# Designing a minibinder against an ABM domain protein

A phenylalanine on one of the target's helices marks this site, placing an aromatic ring right beside a charged aspartate. The target is an ABM domain-containing protein from Actinomycetota, and the binder is a helical miniprotein of 65 residues. All structures and binding effects here are model predictions, so experiments could show something different.

Target sequence: MAEQAASERAVNDIELAIVTMRFDAADAAALLAVLAKYVVLTRMEQGCRNIDLCASVTHPGRYLLIQKWASGEAQRAHFDSAGMVEMATACTGLLAAPPDIDLWDGPSAHDLR

Starting binder: MTKMEELREAIRAAKEEGNDFLIIMGLYRYFRVAENEAQIQEVYDFAAEEGLDDSQHLDRVLKMM

The predicted pose of the binder on its target:
């Protein structure tokens, strides 16, 4: 019991929260500009381990953000942040559909940086 | 004004702007501040009253929960 609890605690010391956000653009050039700015600013935030902006090769105008946060607390704080609100506001009129957002656990933390 | 009243007003404002992203973020925050089953039901009731209980809004938010 105690040995297994300590082992489980050691595994849980690496908490990585992953967010995916998929966007379908109504105005692809404007949306890309908004998302590129958001990426630069978010990479500077405390608790952000990485954020990548991807363009779909099979669906023109579809973009994917993949975000890695040090913890669920950091991810939740980011979702409440002024930066998130500013990005969402800047998307007014630029999306063909609501964004598709998913939250994931990241049990593998091979981030050596 | 209560936190929940503020969230409801923010969601209504997002609706008037036609900003589905802000609507989804607002509903997400509203669910997260609910502390009991009655308050959770209030979020569902609000979404229905506002016409947001569909695949484009409420269903997207529930995926994040």
């Amino acid at each position: 019991m105690a040995e297994q609890a300590a082992s489980e605690r050691a595994v849980n010391d690496i908490e990585l929260a992953i967010v995916t956000m998929r966007f379908d653009a109504a105005d692809a050039a404007a949306l890309l500009a908004v998302l590129a700015k958001y990426v630069v600013l978010t990479r500077m935030e405390q608790g952000c381990r990485n954020i990548d902006l991807c363009a779909s090769v099979t669906h023109p105008g579809r973009y994917l953000l993949i975000q890695k946060w040090a913890s669920g607390e950091a991810q939740r704080a980011h979702f409440d942040s002024a930066g998130m609100v500013e990005m969402a506001t800047a998307c007014t009129g630029l999306l063909a559909a609501p964004p598709d957002i998913d939250l994931w656990d990241g049990p593998s933390a091979h981030d050596l940086r | 004004m209560t936190k929940m009243e503020e969230l409801r007003e923010a969601i209504r404002a997002a609706k008037e702007e036609g900003n589905d992203f802000l609507i989804i973020m607002g509903l997400y925050r509203y669910f997260r501040v609910a502390e009991n089953e009655a308050q959770i039901q209030e979020v569902y009731d609000f979404a229905a009253e506002e016409g947001l209980d569909d695949s484009q809004h409420l269903d997207r938010v529930l995926k994040m929960m």

The binder's second helix lies against the target helix bearing that phenylalanine, F79, while its fourth helix reaches the target's P98 to D102 stretch. Each step makes replacements in the binder and is compared with the baseline, the best design so far.

## Step 1. What do M4→R, I24→L and K63→R do?

Predicted binding is reduced. On the second helix, L24 rests against target P99 and I101, where isoleucine only grazed the prolines. On the fourth, R63 keeps lysine's salt bridges to target D100 and D102. Position 4 stays off the interface. These reasonable-looking contacts do not explain the decline.

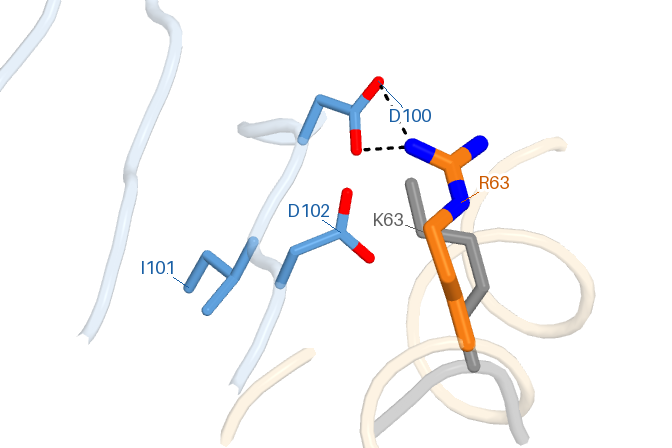
Binder K63→R near target D100, I101 and D102, with the old side chain gray, the new one orange and target residues blue. In every panel, a dashed line is a polar contact in that particular model; the text counts only contacts that most of the models share.

## Step 2. How does the binder respond to F21→W, I24→K and R32→Y?

The calculation strongly disfavors the set and finds no reliable binding arrangement. In the baseline, F21 on the second helix fills a hydrophobic pocket of target F23, M87, A88, C91 and P99. Tryptophan may be too large for it, though lysine near the target's prolines or tyrosine beside target R76 could also contribute.

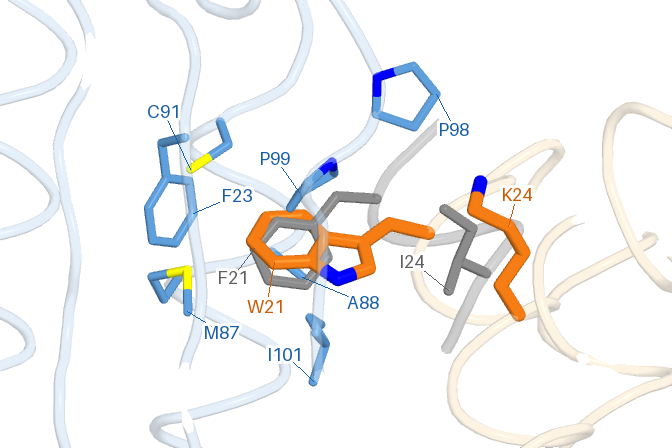
F21→W and I24→K near target F23, M87, A88, C91 and P99.

## Step 3. What is the effect of E50→Q?

Predicted binding is essentially unchanged, and the baseline stays. Position 50, on the third helix, makes no lasting target contact as either acid or amide, so its charge seems to matter little.

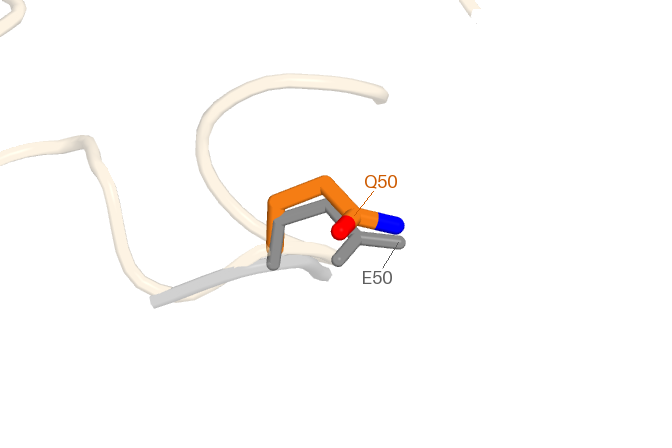
E50→Q, with no target residue close enough to draw.

## Step 4. What follows from R60→E?

This replacement is expected to reduce affinity. On the fourth helix, R60 lies against target P98 and hydrogen-bonds to the backbone of P98 and P99. Glutamate gives up those contacts and brings a negative charge near target D100, which probably repels it. Binder K63 also loses its salt bridge to target D102.

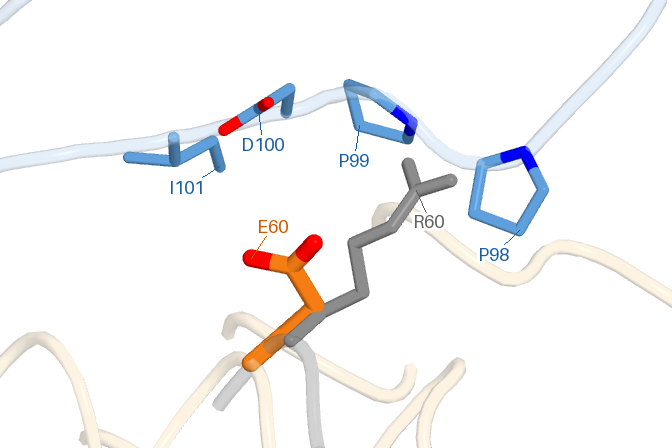
R60→E beside target P98, P99, D100 and I101.

## Step 5. How do N19→F, F21→A and Y28→F fare?

Predicted binding falls sharply, and the model cannot place the binder with confidence. Loop residue N19 normally hydrogen-bonds to target T92 and the A88 backbone, which a phenylalanine side chain cannot do. Alanine would leave the F21 pocket largely empty, and F28 removes a hydroxyl near target F79. Their separate costs are unknown.

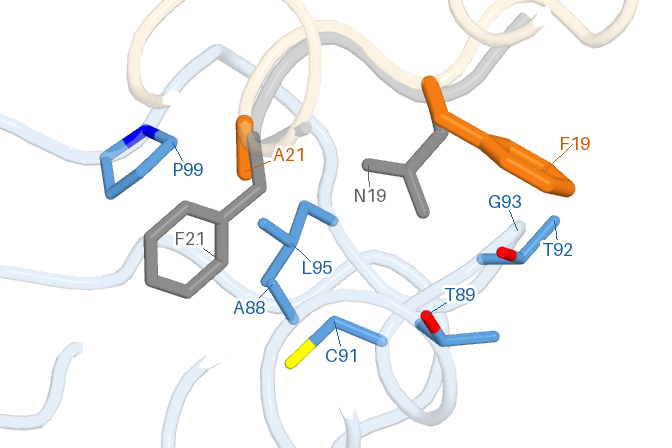
F21→A and N19→F, overlaid on the baseline pose, near target A88, C91, T92 and P99.

## Step 6. What does M64→I change?

The modelled interaction gets stronger, and this design becomes the baseline. Near the end of the fourth helix, isoleucine keeps methionine's contacts with target F79 and I101 and adds L103. Its branched, less flexible side chain plausibly suits this nonpolar strand surface. The gain comes even though salt bridges from binder R29 and K63 to target D80 and D102, respectively, drop out.

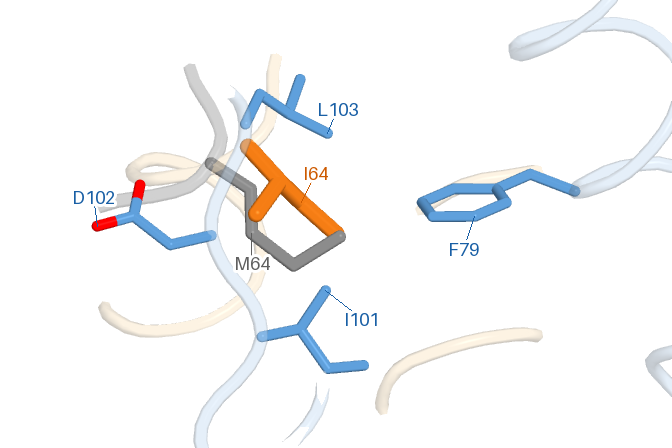
M64→I among target F79, I101 and L103.

## Step 7. What comes of Y28→R, K63→R and I64→M?

Together they are expected to reduce affinity greatly. On the second helix, R28 stays against target F79 and adds a salt bridge to D80 and a hydrogen bond to the R76 backbone. R63 keeps its pairing with target D100 but leaves D102, and M64 loses target F79 and L103. The new polar contacts apparently cannot offset the poorer packing.

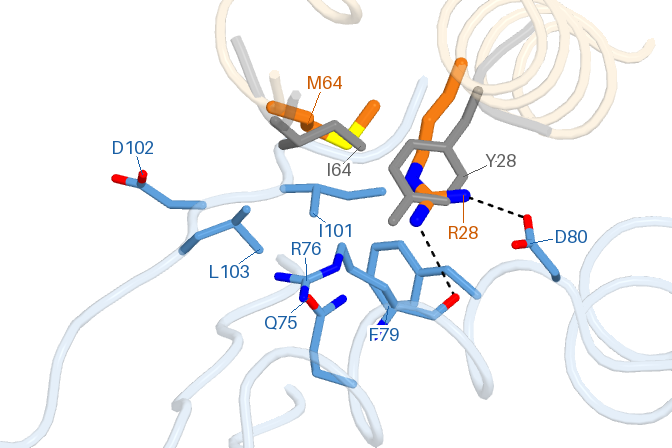
I64→M and Y28→R near target R76, F79, D80, I101 and L103.

## Step 8. Where do N19→Q, Y28→F and R32→K lead?

They are heavily disfavored by the calculation, with no dependable complex emerging. Each replacement is conservative, but a longer amide could misalign the hydrogen bonds to target A88 and T92. F28 lacks tyrosine's hydroxyl, and K32 offers a shorter side chain beside target R76. No single cause can be picked out.

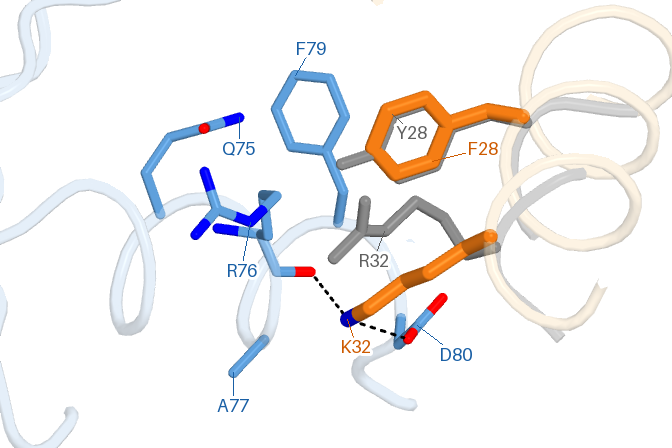
R32→K and Y28→F near target R76, F79 and D80.

## Step 9. What happens with E17→A, N36→S and R60→F?

Predicted binding is improved, and all three enter the baseline. F60 trades arginine's backbone hydrogen bonds for packing against target I101, a natural partner for a nonpolar ring. Meanwhile, binder K63 leaves target D100 and D102, and binder I64 leaves target I101. Position 17 still only brushes target T92 and position 36 stays clear, making F60 the likeliest contributor, although it is not tested alone.

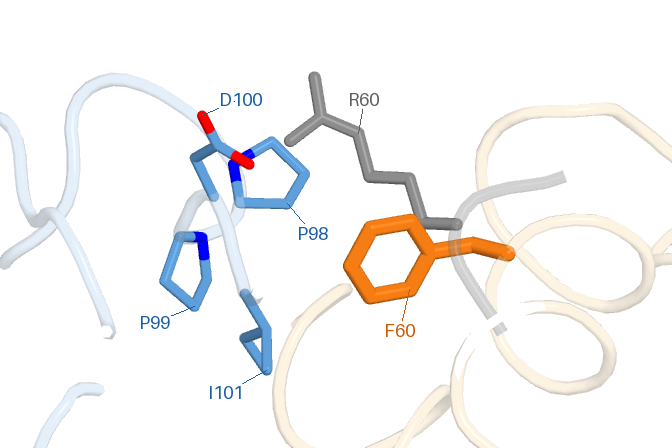
R60→F beside target P98, P99, D100 and I101.

## Step 10. What do A13→E, M25→F and F60→R bring?

The modelled interaction gets much weaker. On the second helix, F25 keeps methionine's contacts with target F79 and M84 and also reaches I101, but a rigid ring may fit less comfortably there. R60 returns to the target's prolines, giving up I101, while E13 is away from the interface. Either of the changed contacts could be costly.

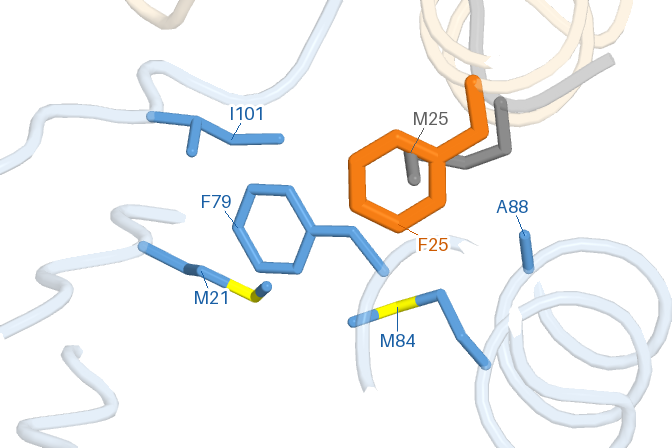
M25→F among target M21, F79, M84, A88 and I101.

## Step 11. How does R29→K perform?

Predicted binding is greatly reduced. In this baseline, R29 on the second helix has a salt bridge to target D80, bonds to its backbone and touches V85. Lysine bonds to the target F79 backbone instead, losing the salt bridge and V85, and binder I64 slips off target F79. In this setting, keeping the positive charge does not preserve the surrounding fit.

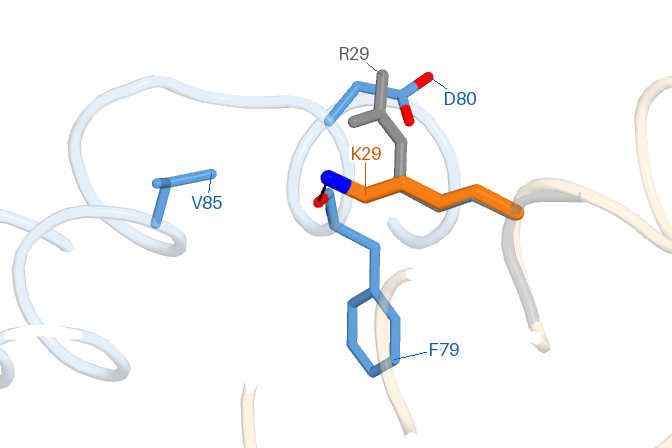
R29→K near target F79, D80 and V85, with the old binder overlaid on the new pose.

## Step 12. What results from G26→L, D54→N and Q56→G?

The set is expected to enhance affinity and is carried forward as the baseline. On the second helix, L26 covers target V85, which glycine did not touch, and leucine generally favors helices too. Binder R29 shifts from V85 to a hydrogen bond with the target S81 backbone, and binder I64 regains target I101. In the loop, N54 makes no contact and G56 gives up target P98. L26 is the plausible source of the gain, but is not isolated.

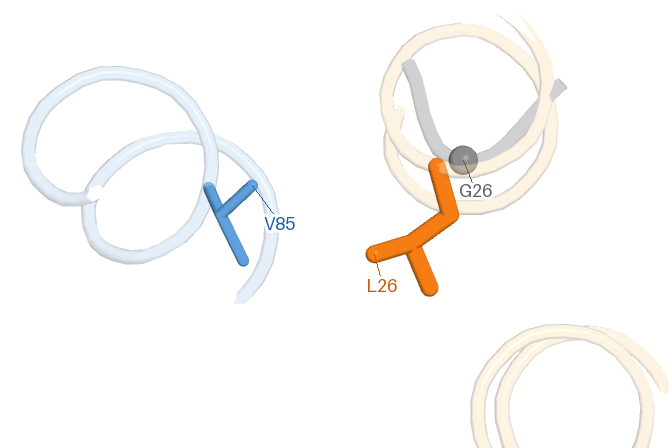
G26→L beside target V85.

## Step 13. How do Y28→R, F60→R and I64→M compare?

The calculation disfavors this combination. R28 again forms a salt bridge to target D80, while binder R29 loses its own, suggesting that the arginines compete. R60 touches target P98 in place of I101. M64 retains isoleucine's partners, target F79 and I101, so the contacts point more toward the arginines.

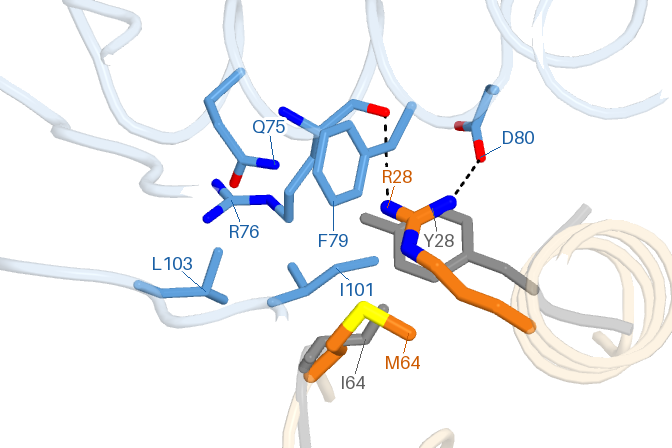
Y28→R and I64→M near target R76, F79, D80 and I101.

## Step 14. What about E6→I, Y28→R and F60→R?

The modelled interaction weakens, this time with I64 intact and position 6 away from the target. R28 takes over the salt bridge to target D80 from R29, and R60 leaves target I101. Binder K63 gains contacts along target D100 to D102, apparently without compensating. The two arginines remain the likely cause.

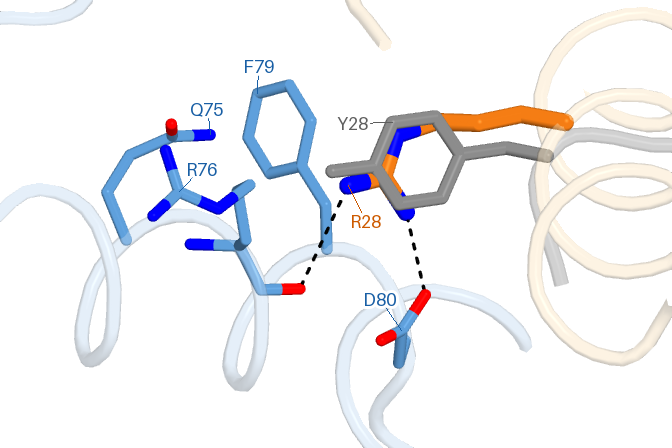
Y28→R near target Q75, R76, F79 and D80.

## Step 15. What does R29→K do on this baseline?

Predicted binding is about the same, so R29 stays. Unlike in step 11, lysine keeps both the salt bridge and the backbone hydrogen bond to target D80, though it loses S81. With L26 now covering target V85, the binder may depend less on arginine's reach.

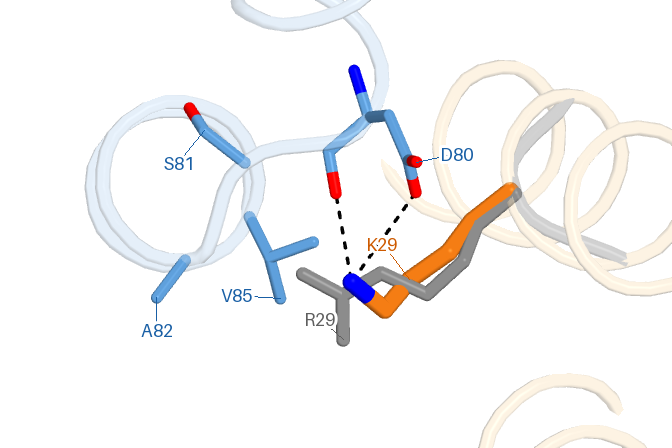
R29→K near target D80, S81, A82 and V85.

## Step 16. What is the result of L22→I, L26→F and R32→F?

A large loss of affinity is expected, and the binder's position becomes uncertain. All three lie on the second helix. In the baseline, R32 forms salt bridges with target E73 and D80, which phenylalanine cannot supply. Reshaping the leucines may also disturb packing, at target A88 and T89 for position 22 and V85 for position 26.

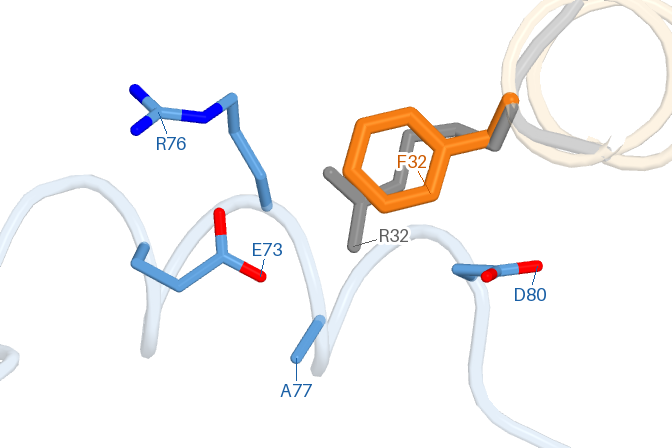
R32→F, overlaid on the baseline pose, near target E73, R76, A77 and D80.

## Step 17. How do L22→F, L26→Y and R32→H affect the complex?

They are strongly disfavored by the calculation, which again settles on no trustworthy arrangement. Aromatic rings may crowd target V85, A88 and T89, where the leucines fit. Histidine, shorter and mostly neutral, is also a poor substitute for arginine's salt bridges. These possibilities cannot be separated.

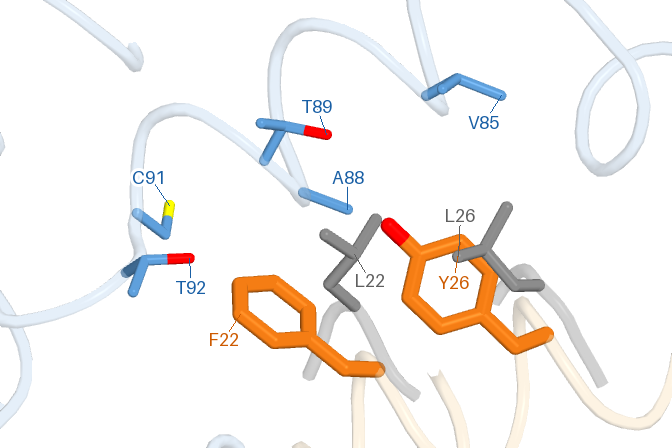
L22→F and L26→Y near target V85, A88, T89 and T92.

## Step 18. What follows from F21→I, R29→N and F60→R?

Predicted binding drops steeply. I21 stays in the pocket but no longer reaches target F23, and binder N19 trades its hydrogen bonds to target A88 and T92 for one to T89. Neutral N29 hydrogen-bonds to target D80 without a salt bridge, and R60 leaves target I101. The loss may be spread across all three sites.

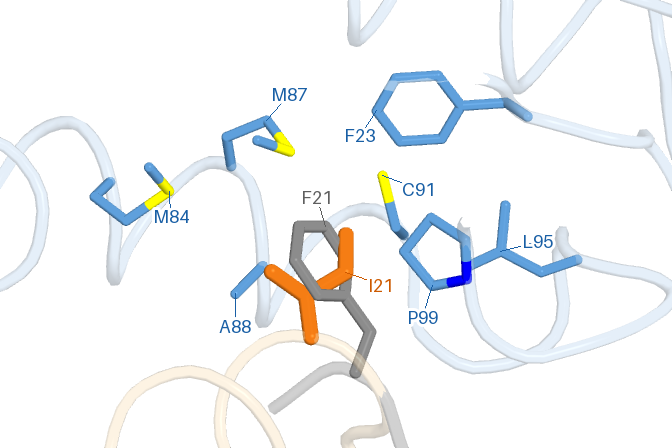
F21→I among target F23, M87, A88, C91, L95 and P99.

## Step 19. What do F21→Y, M25→Q and R29→I do?

The modelled interaction is far weaker, with no convincing bound structure. Tyrosine would put a hydroxyl into the nonpolar pocket, and glutamine an amide against target F79 and M84. Isoleucine cannot pair with target D80. Each is a plausible mismatch, though none is tested separately.

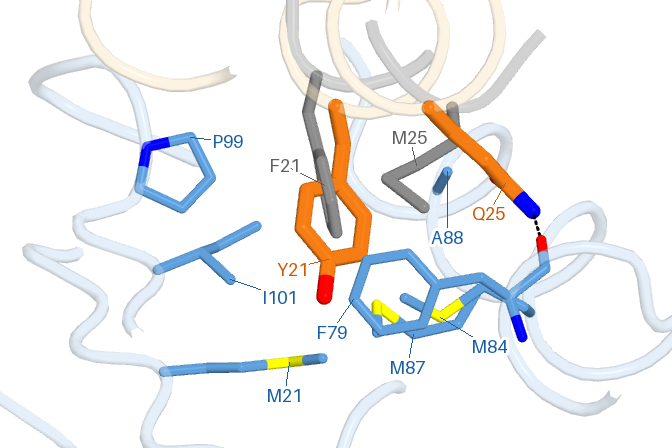
F21→Y and M25→Q near target F79, M84, M87, A88 and P99.

## The final design

The best design is the baseline from step 12, carrying E17→A, G26→L, N36→S, D54→N, Q56→G, R60→F and M64→I. Its predicted binding is much stronger than the starting binder's, and its interface is modelled with confidence.

Final binder: MTKMEELREAIRAAKEAGNDFLIIMLLYRYFRVAESEAQIQEVYDFAAEEGLDNSGHLDFVLKIM

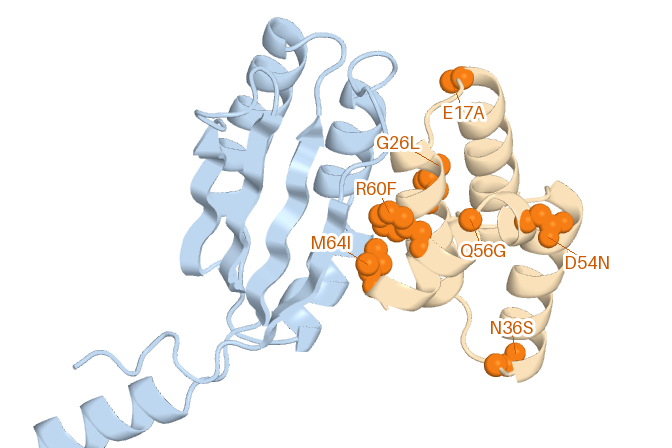
The final complex, with the target pale blue, the binder pale orange and side chains that differ from the start as orange spheres.

## What this target wants from a binder

The predictions favor a well-fitted hydrophobic center with polar contacts at its edges. Binder F21 fills the pocket around target F23, M87, C91 and L95. The aliphatic L22 and L26 cover target A88, T89 and V85, while flexible M25 and aromatic Y28 meet target F79. On the fourth helix, aromatic F60 and branched I64 are favored against target I101.

At the edges, the predictions favor a short amide at binder position 19 for target A88 and T92, and arginines at 29 and 32 for target D80 and E73. Lysine at 29 is tolerated only in the setting where it keeps its salt bridge.

The calculation disfavors glutamate at 60, near target D100, and sets that put arginine at 28, return it to 60, or replace N19, F21, L22, M25 or R32. Most of that evidence comes from grouped replacements, so individual preferences are inferences. Overall, the predictions favor snug nonpolar packing over extra salt bridges.